# Mutating a minibinder against a Duncaniella TlpA family protein disulfide reductase

Target, a TlpA family protein disulfide reductase from Duncaniella: MDEHYQGKPMIVDLWNTWCGPCLSAHKEIEHSSEIPDNIVMLYISDTSSPIDQWHSLSHQIGGEQVRISSKDMQTIGELYGLNGFPSYIFINSRHDIIHKQVGFPGLHEYIRLAELIK

Starting binder: EEERREEFRERFLELKQELDRIVAAKGLSDESARSRLSRLSVPLLYAILVVHSGDEERAERFLRRLREAIERERERARRRR

Predicted complex (target, then binder):
């Protein structure tokens, strides 16, 4: 019962429209065909991203897109020990956090981590 | 509506405060407690996201699940297995 939303692995991607490295990483991830298709891709941005720019860029990425207050983004960062963008949380289907880090690990390592939580 | 979102935000902050008290009581250096609290973080993440979506039914469901998860951690702390 508590694991209803734990039925699928998940990758959480913290980003903002002003973050160049975030946008570059999104392009690499989006163009890859090697990422398992059962993973929930959750993209979280905050209100420091202007709404029109956020709509434009998030539309290109896909996945689940959420824009939260900057205060709540700071709370997420403090809760998970993540203090920069982009940031990632890799979560398996049992709801274990397998890996988290600040900075894009590179497409090869991203795919390896995605395979690990699949 | 904006008023409903603020009510959900207040409930979320109360639950976050409860989680922070559990973390403080167990100490952040305890790897076992940190691991268990990491698992609570996923329900908390969902609650944050649902509050911002404005979906009242979904928000209530995730907040209930978060509250239940926190109570289980409190029970474990009392029993010390």
């Amino acid at each position: 019962m508590d694991e209803h939303y734990q039925g699928k692995p998940m990758i959480v991607d913290l980003w903002n429209t002003w973050c160049g490295p975030c946008l570059s990483a999104h392009k690499e991830i989006e163009h890859s065909s090697e990422i398992p298709d059962n993973i929930v891709m959750l993209y979280i941005s905050d209100t420091s991203s202007p709404i029109d720019q956020w709509h434009s860029l998030s539309h290109q990425i896909g996945g689940e897109q959420v824009r939260i207050s900057s205060k709540d983004m700071q709370t997420i960062g403090e809760l998970y020990g993540l203090n920069g963008f982009p940031s990632y949380i890799f979560i398996n289907s049992r709801h274990d956090i397998i890996h988290k880090q600040v900075g894009f690990p590179g497409l090869h390592e991203y795919i390896r981590l995605a395979e690990l939580i699949k | 509506e904006e008023e409903r979102r603020e009510e959900f935000r207040e409930r979320f902050l109360e639950l976050k405060q409860e989680l922070d008290r559990i973390v403080a009581a167990k100490g952040l250096s305890d790897e076992s407690a940190r691991s268990r609290l990491s698992r609570l973080s996923v329900p908390l993440l969902y609650a944050i996201l649902v509050v911002h979506s404005g979906d009242e039914e979904r928000a209530e469901r995730f907040l209930r699940r978060l509250r239940e998860a926190i109570e289980r951690e409190r029970e474990r702390a009392r029993r010390r297995r």

None of these binders has been made or assayed, so every structure and binding effect below is a prediction.

## 1. K16Q

K16 lies in helix 1 of the starting binder, which has no reliable docked position. The mutation is expected to hurt. The variant also fails to dock convincingly, leaving no contacts to explain the result.

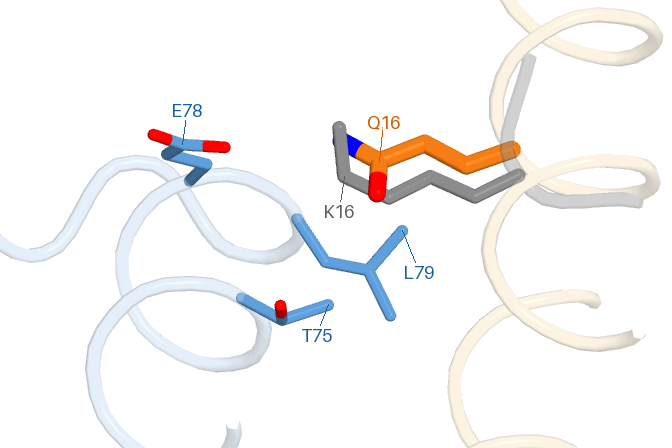
K16Q near target T75, E78 and L79, with the old binder overlaid on the new pose, the old side chain gray, the new one orange and target residues blue. Throughout, dashed lines are the polar contacts of just the one model drawn; the discussion ignores those that don't recur across predictions.

## 2. P43Q

P43 sits in binder helix 2, with no assignable contacts. Predicted affinity increases, and this variant becomes the incumbent. The binder now settles on the target, although Q43 only grazes target H95. The likely benefit is the removal of proline, which disrupts helical hydrogen bonding.

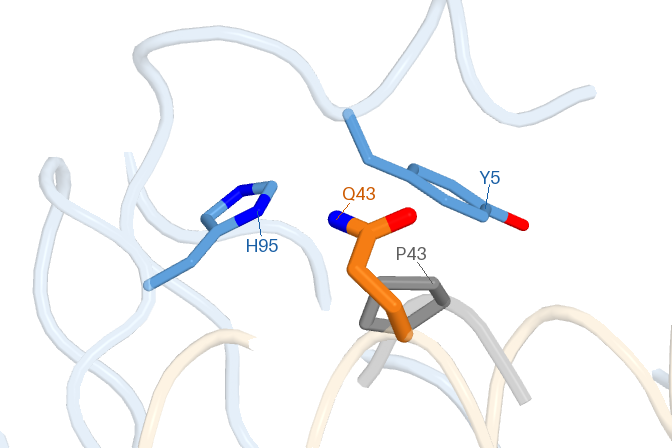
P43Q with target Y5 and H95.

## 3. R58K

R58, in helix 3, forms a salt bridge with target D2. Predicted affinity is about unchanged, so the incumbent stays. K58 merely brushes target M1, while binder E2 gains a salt bridge with target K71, which may compensate.

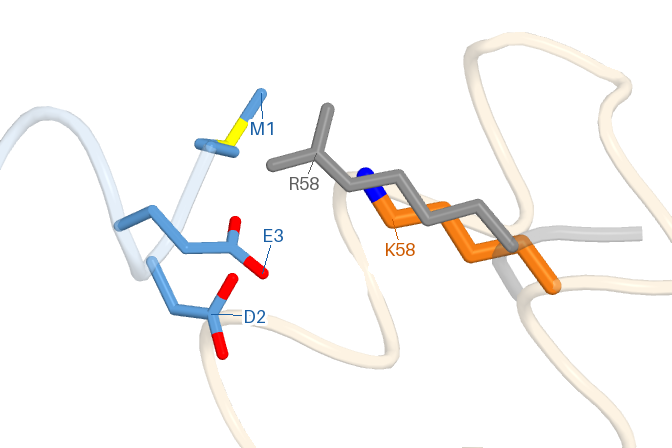
R58K with target M1, D2 and E3.

## 4. I22V+V42G+Q43R

I22, in helix 1, makes no lasting target contact. V42 packs against target I91, H95 and I97, and Q43 grazes H95. The combination is expected to be roughly neutral and is not kept.

V22 remains uninvolved, G42 gives up most of valine's packing, and R43 rests on and hydrogen-bonds to target H95. The binder shifts, gaining contacts with target Y80, I89 and D96 but losing a salt bridge to K71. These gains and losses may cancel.

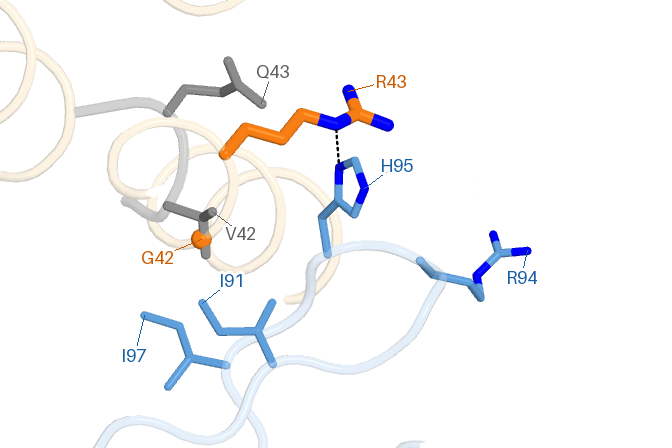
V42G and Q43R with target I91, R94, H95 and I97.

## 5. R39F

R39, in helix 2, lies against target R94 and H95 and forms a salt bridge with D96. Predicted affinity hardly moves, and the incumbent stands. F39 retains only the H95 contact. Relief from the like charge of R94 may offset the lost salt bridge.

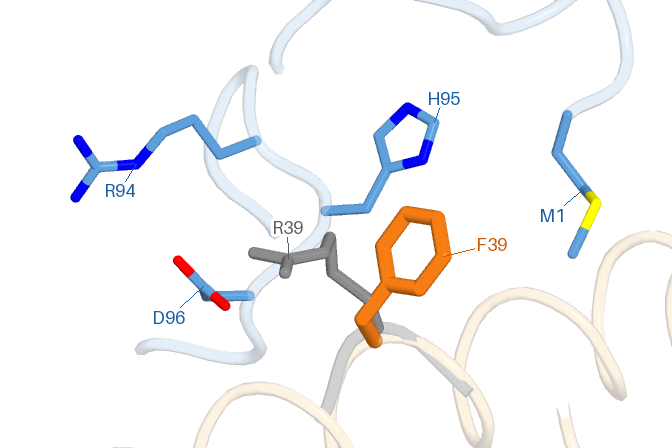
R39F with target M1, R94, H95 and D96.

## 6. L45K+R58G+F62W

L45, in helix 2, packs against target I76 and Y80. In helix 3, R58 pairs with target D2, which F62 touches lightly. Predicted affinity decreases sharply, and the variant has no dependable pose. Placing a charged lysine in a hydrophobic patch is a plausible cause, though glycine could also weaken helix 3.

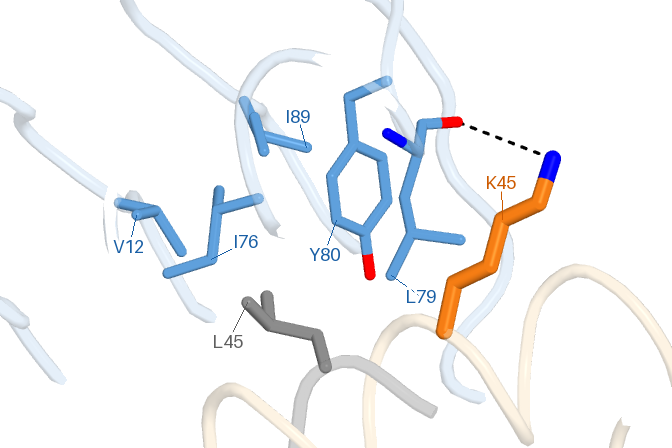
L45K with target V12, I76, L79, Y80 and I89.

## 7. S35D+S38I+L45F

Along helix 2, S35 hydrogen-bonds to target D96, S38 to the backbone of I97, and L45 contacts I76 and Y80. The set is expected to hurt. Docking becomes uncertain, so explanations are tentative: D35 might repel target D96, I38 lacks the hydroxyl, and F45 may be too bulky.

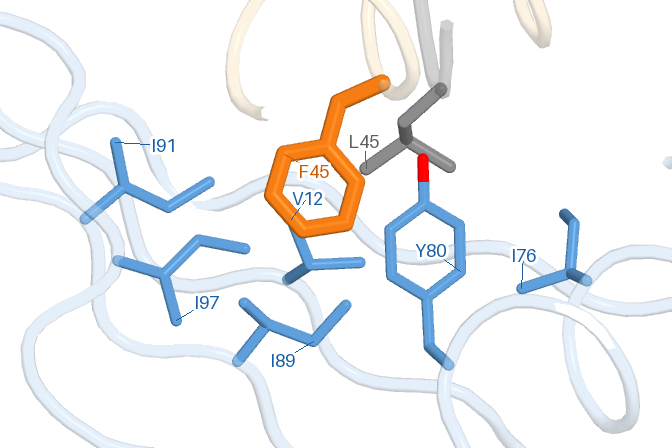
L45F overlaid on the earlier design's pose, with target V12, I76, Y80, I89, I91 and I97.

## 8. V42S

V42 nestles among target I91, H95 and I97. With serine here, predicted affinity decreases. S42 hydrogen-bonds to the H95 backbone but loses the packing, and binder I48 loses contact with target D72. Glycine was tolerated in variant 4, albeit with other mutations and a shifted pose, so a polar group in this greasy patch may matter more than size alone.

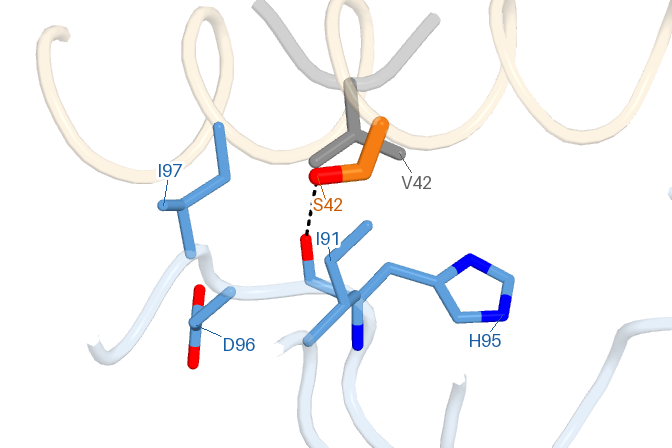
V42S with target I91, H95, D96 and I97.

## 9. R5G

R5, in helix 1, just reaches target D72. Little change in affinity is predicted, and the mutation is set aside. G5 has no persistent contact, and binder R9 loses its salt bridge with D72, suggesting that neither interaction contributes much.

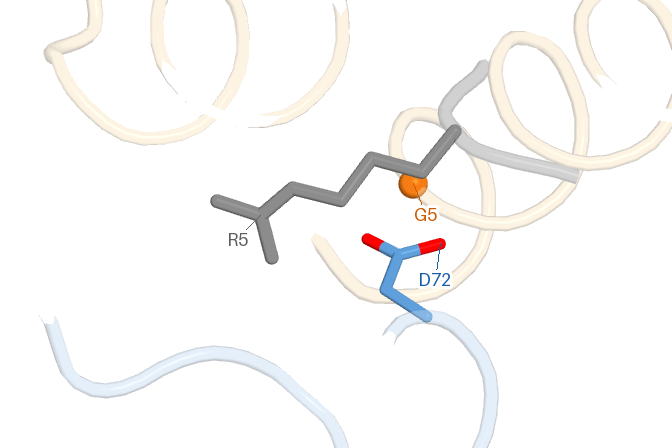
R5G with target D72.

## 10. I48T+L49N+R58F

In helix 2, I48 packs against target D72 and I76, and L49 against V66. R58 pairs with target D2. These mutations are expected to hurt badly, and no reliable pose remains. Making adjacent hydrophobic residues polar probably weakens the docking face, though the loss of R58 may contribute.

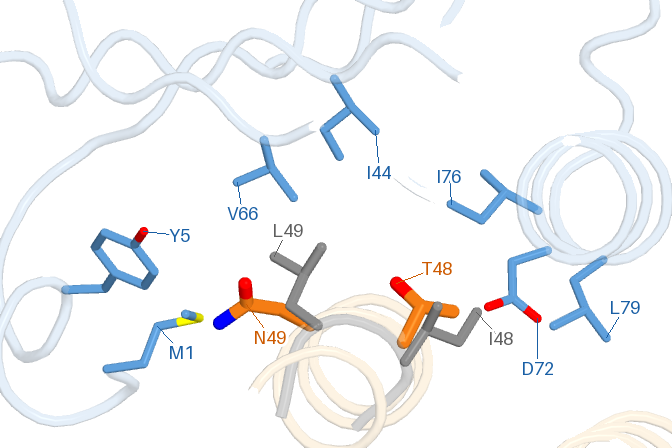
L49N and I48T overlaid on the earlier design's pose, with target M1, Y5, I44, V66, D72, I76 and L79.

## 11. R9E+L45M+Y46L

R9, in helix 1, forms a salt bridge with target D72 but presses against the positively charged K71. L45 contacts target I76 and Y80, while Y46 packs against Y5, M10 and H95, hydrogen-bonding to the last. Predicted affinity increases greatly, and all three mutations join P43Q in the new incumbent.

E9 hydrogen-bonds to target S69 and lies against K71, though near the like charge of D72. M45 reaches target V12 while keeping I76, and L46 keeps Y5 and M10. Helix 1 engages further: binder F12 meets target D72, and K16 contacts T75 and forms a salt bridge with E78. Flexible methionine and smaller leucine may seat helix 2 better, but this variant cannot apportion the credit.

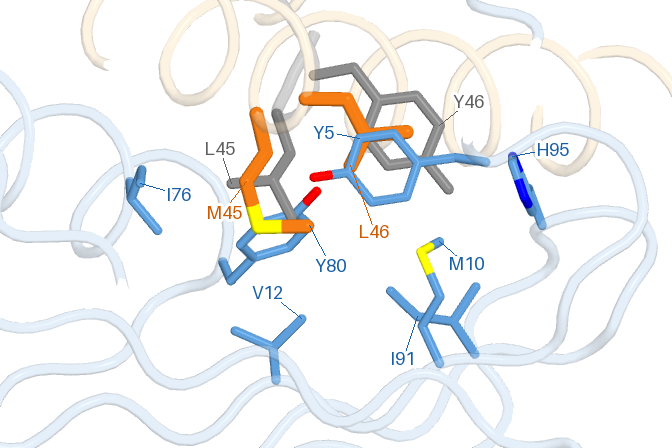
L45M and Y46L with target Y5, M10, V12, I76, Y80, I91 and H95.

## 12. V42S+M45L+L46F

V42 packs against target I91, H95 and I97, M45 against V12 and I76, and L46 against Y5 and M10. A large decrease in affinity is predicted. S42 again trades packing for a hydrogen bond to the H95 backbone, L45 misses V12, and F46 adds contact with H95. Binder S41 and I48 also lose contacts. Serine was unfavorable alone and probably explains part of the drop.

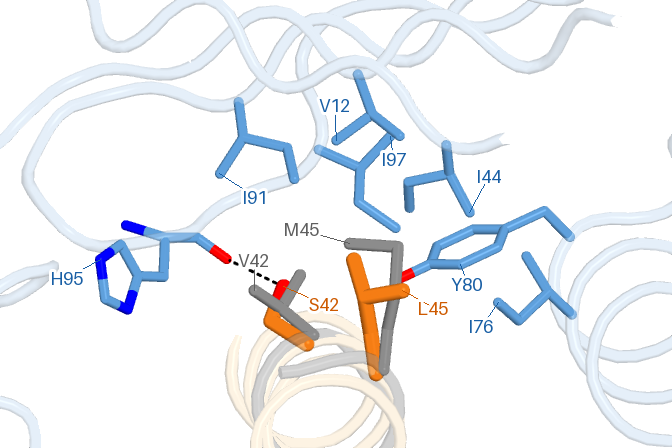
M45L and V42S with target V12, I44, I76, Y80, I91, H95 and I97.

## 13. E9R+L46F+I48L

E9 contacts target S69 and K71, L46 covers Y5 and M10, and I48 packs against I68, D72 and I76. Together the mutations are expected to hurt substantially. R9 pairs with D72 but crowds K71, F46 exchanges Y5 for H95, and L48 loses I68. Binder K16 also loses packing against target T75 and E78. Charge repulsion and poorer fit could both contribute.

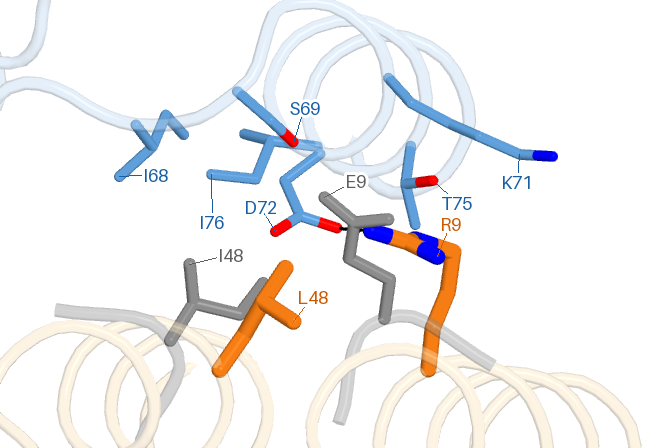
E9R and I48L with target I68, S69, K71, D72, T75 and I76.

## 14. R5K

R5 has no stable target contact in the incumbent. Predicted affinity stays about level, so arginine is retained. K5 is equally detached, consistent with a peripheral position. Elsewhere, binder Q43 gains contact with target M1 and F12 loses D72.

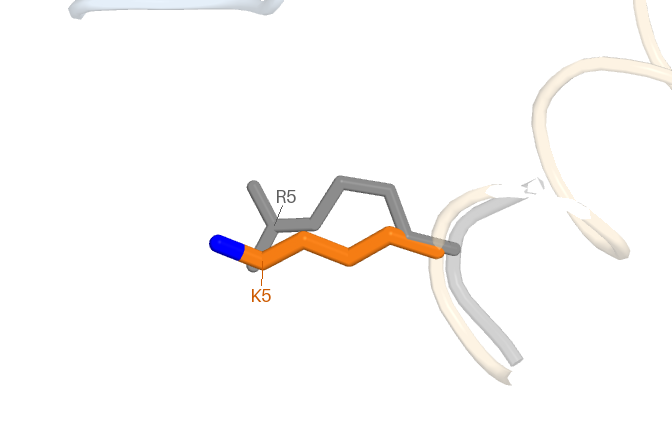
R5K, with no target residue close enough to draw.

## 15. L13V+K16G+S41N

L13, in helix 1, skims target K71 and T75. K16 lies along T75, E78 and L79, forming a salt bridge with E78. S41, in helix 2, packs against L79 and Y80 and hydrogen-bonds to Y80. Predicted affinity decreases.

V13 behaves like leucine, G16 only brushes L79, and N41 keeps the packing and backbone hydrogen bond but loses the side-chain bond to Y80. The lost polar contacts are plausible causes, as is glycine's poor fit in a helix.

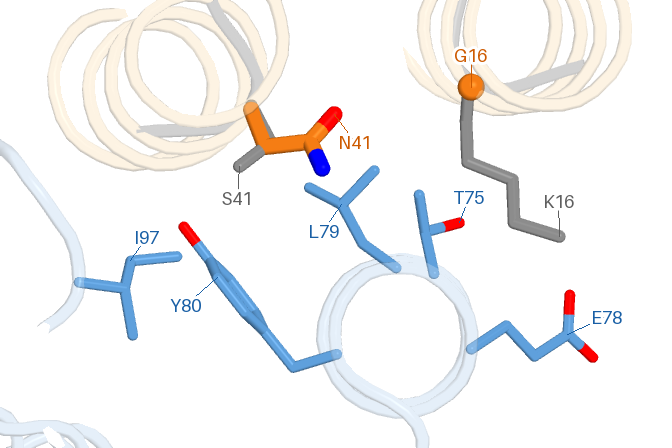
S41N and K16G with target T75, E78, L79, Y80 and I97.

## 16. E9D+Q43E+R58Q

E9 hydrogen-bonds to target S69, Q43 now hydrogen-bonds to H95, and R58 pairs with D2. Predicted affinity decreases steeply. The shorter D9 gains a salt bridge with K71 but loses S69, E43 disengages, and Q58 only grazes D2. Binder K16 also loses target E78. These accumulated losses probably outweigh the gains.

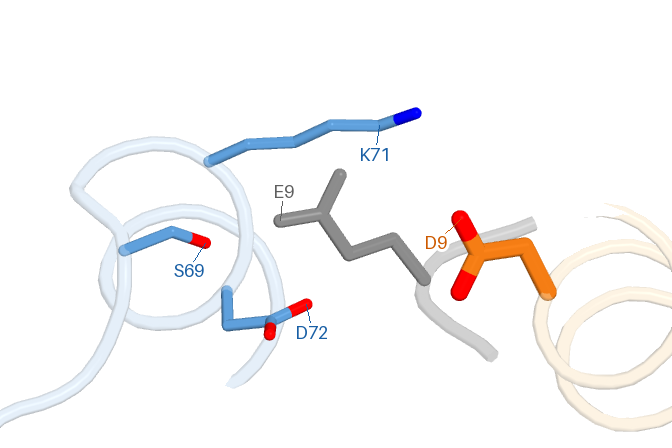
E9D with target S69, K71 and D72.

## 17. E9R

E9 sits against target K71, near D72, and hydrogen-bonds to S69. Restoring arginine alone is expected to hurt, so the incumbent remains. R9 recovers the D72 salt bridge but loses S69 and brings positive charge beside K71. Binder S41 also loses a hydrogen bond to target Y80. Glutamate thus appears to supply part of variant 11's gain, probably by suiting S69 and K71 better.

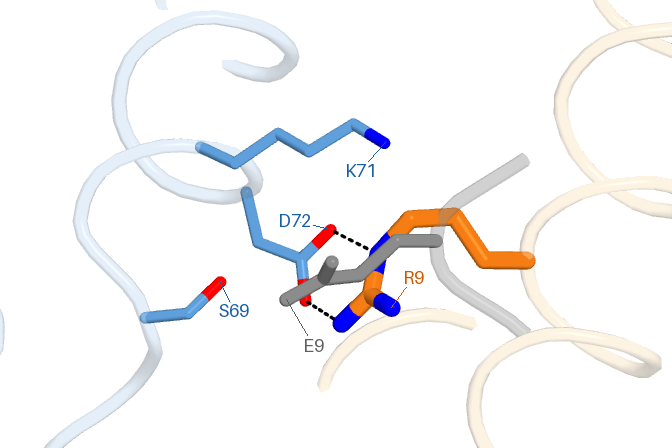
E9R with target S69, K71 and D72.

## The resulting design

Variant 11 is the best overall, carrying R9E, P43Q, L45M and Y46L. It has a confidently modelled interface and much higher predicted affinity than the start.

Final binder: EEERREEFEERFLELKQELDRIVAAKGLSDESARSRLSRLSVQLMLAILVVHSGDEERAERFLRRLREAIERERERARRRR

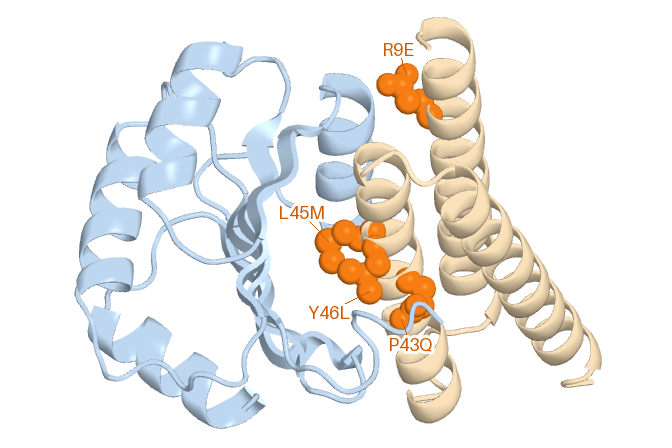
The final complex, with the target pale blue, the binder pale orange and side chains that differ from the start as orange spheres.

## What this target wants

The predictions favor a proline-free helix 2 with an aliphatic face. Binder V42 covers target I91, H95 and I97; M45 reaches V12 and I76; L46 meets Y5 and M10; I48 fits I68 and I76; and L49 contacts L42, I44 and V66. Of these, only position 42 is tested alone.

Around that core, the models favor binder glutamate at 9 beside target S69 and K71, and glutamine at 43 near H95. More tentatively, they favor lysine at 16 for target E78 and serine at 41 for Y80. Binder positions 5 and 39 tolerate the substitutions tried, and 58 accepts lysine.

The predictions argue against proline at 43, serine at 42 and arginine at 9. Polar residues at 45, 48 or 49 and phenylalanine at 45 or 46 also look risky, although that evidence comes only from combined mutations.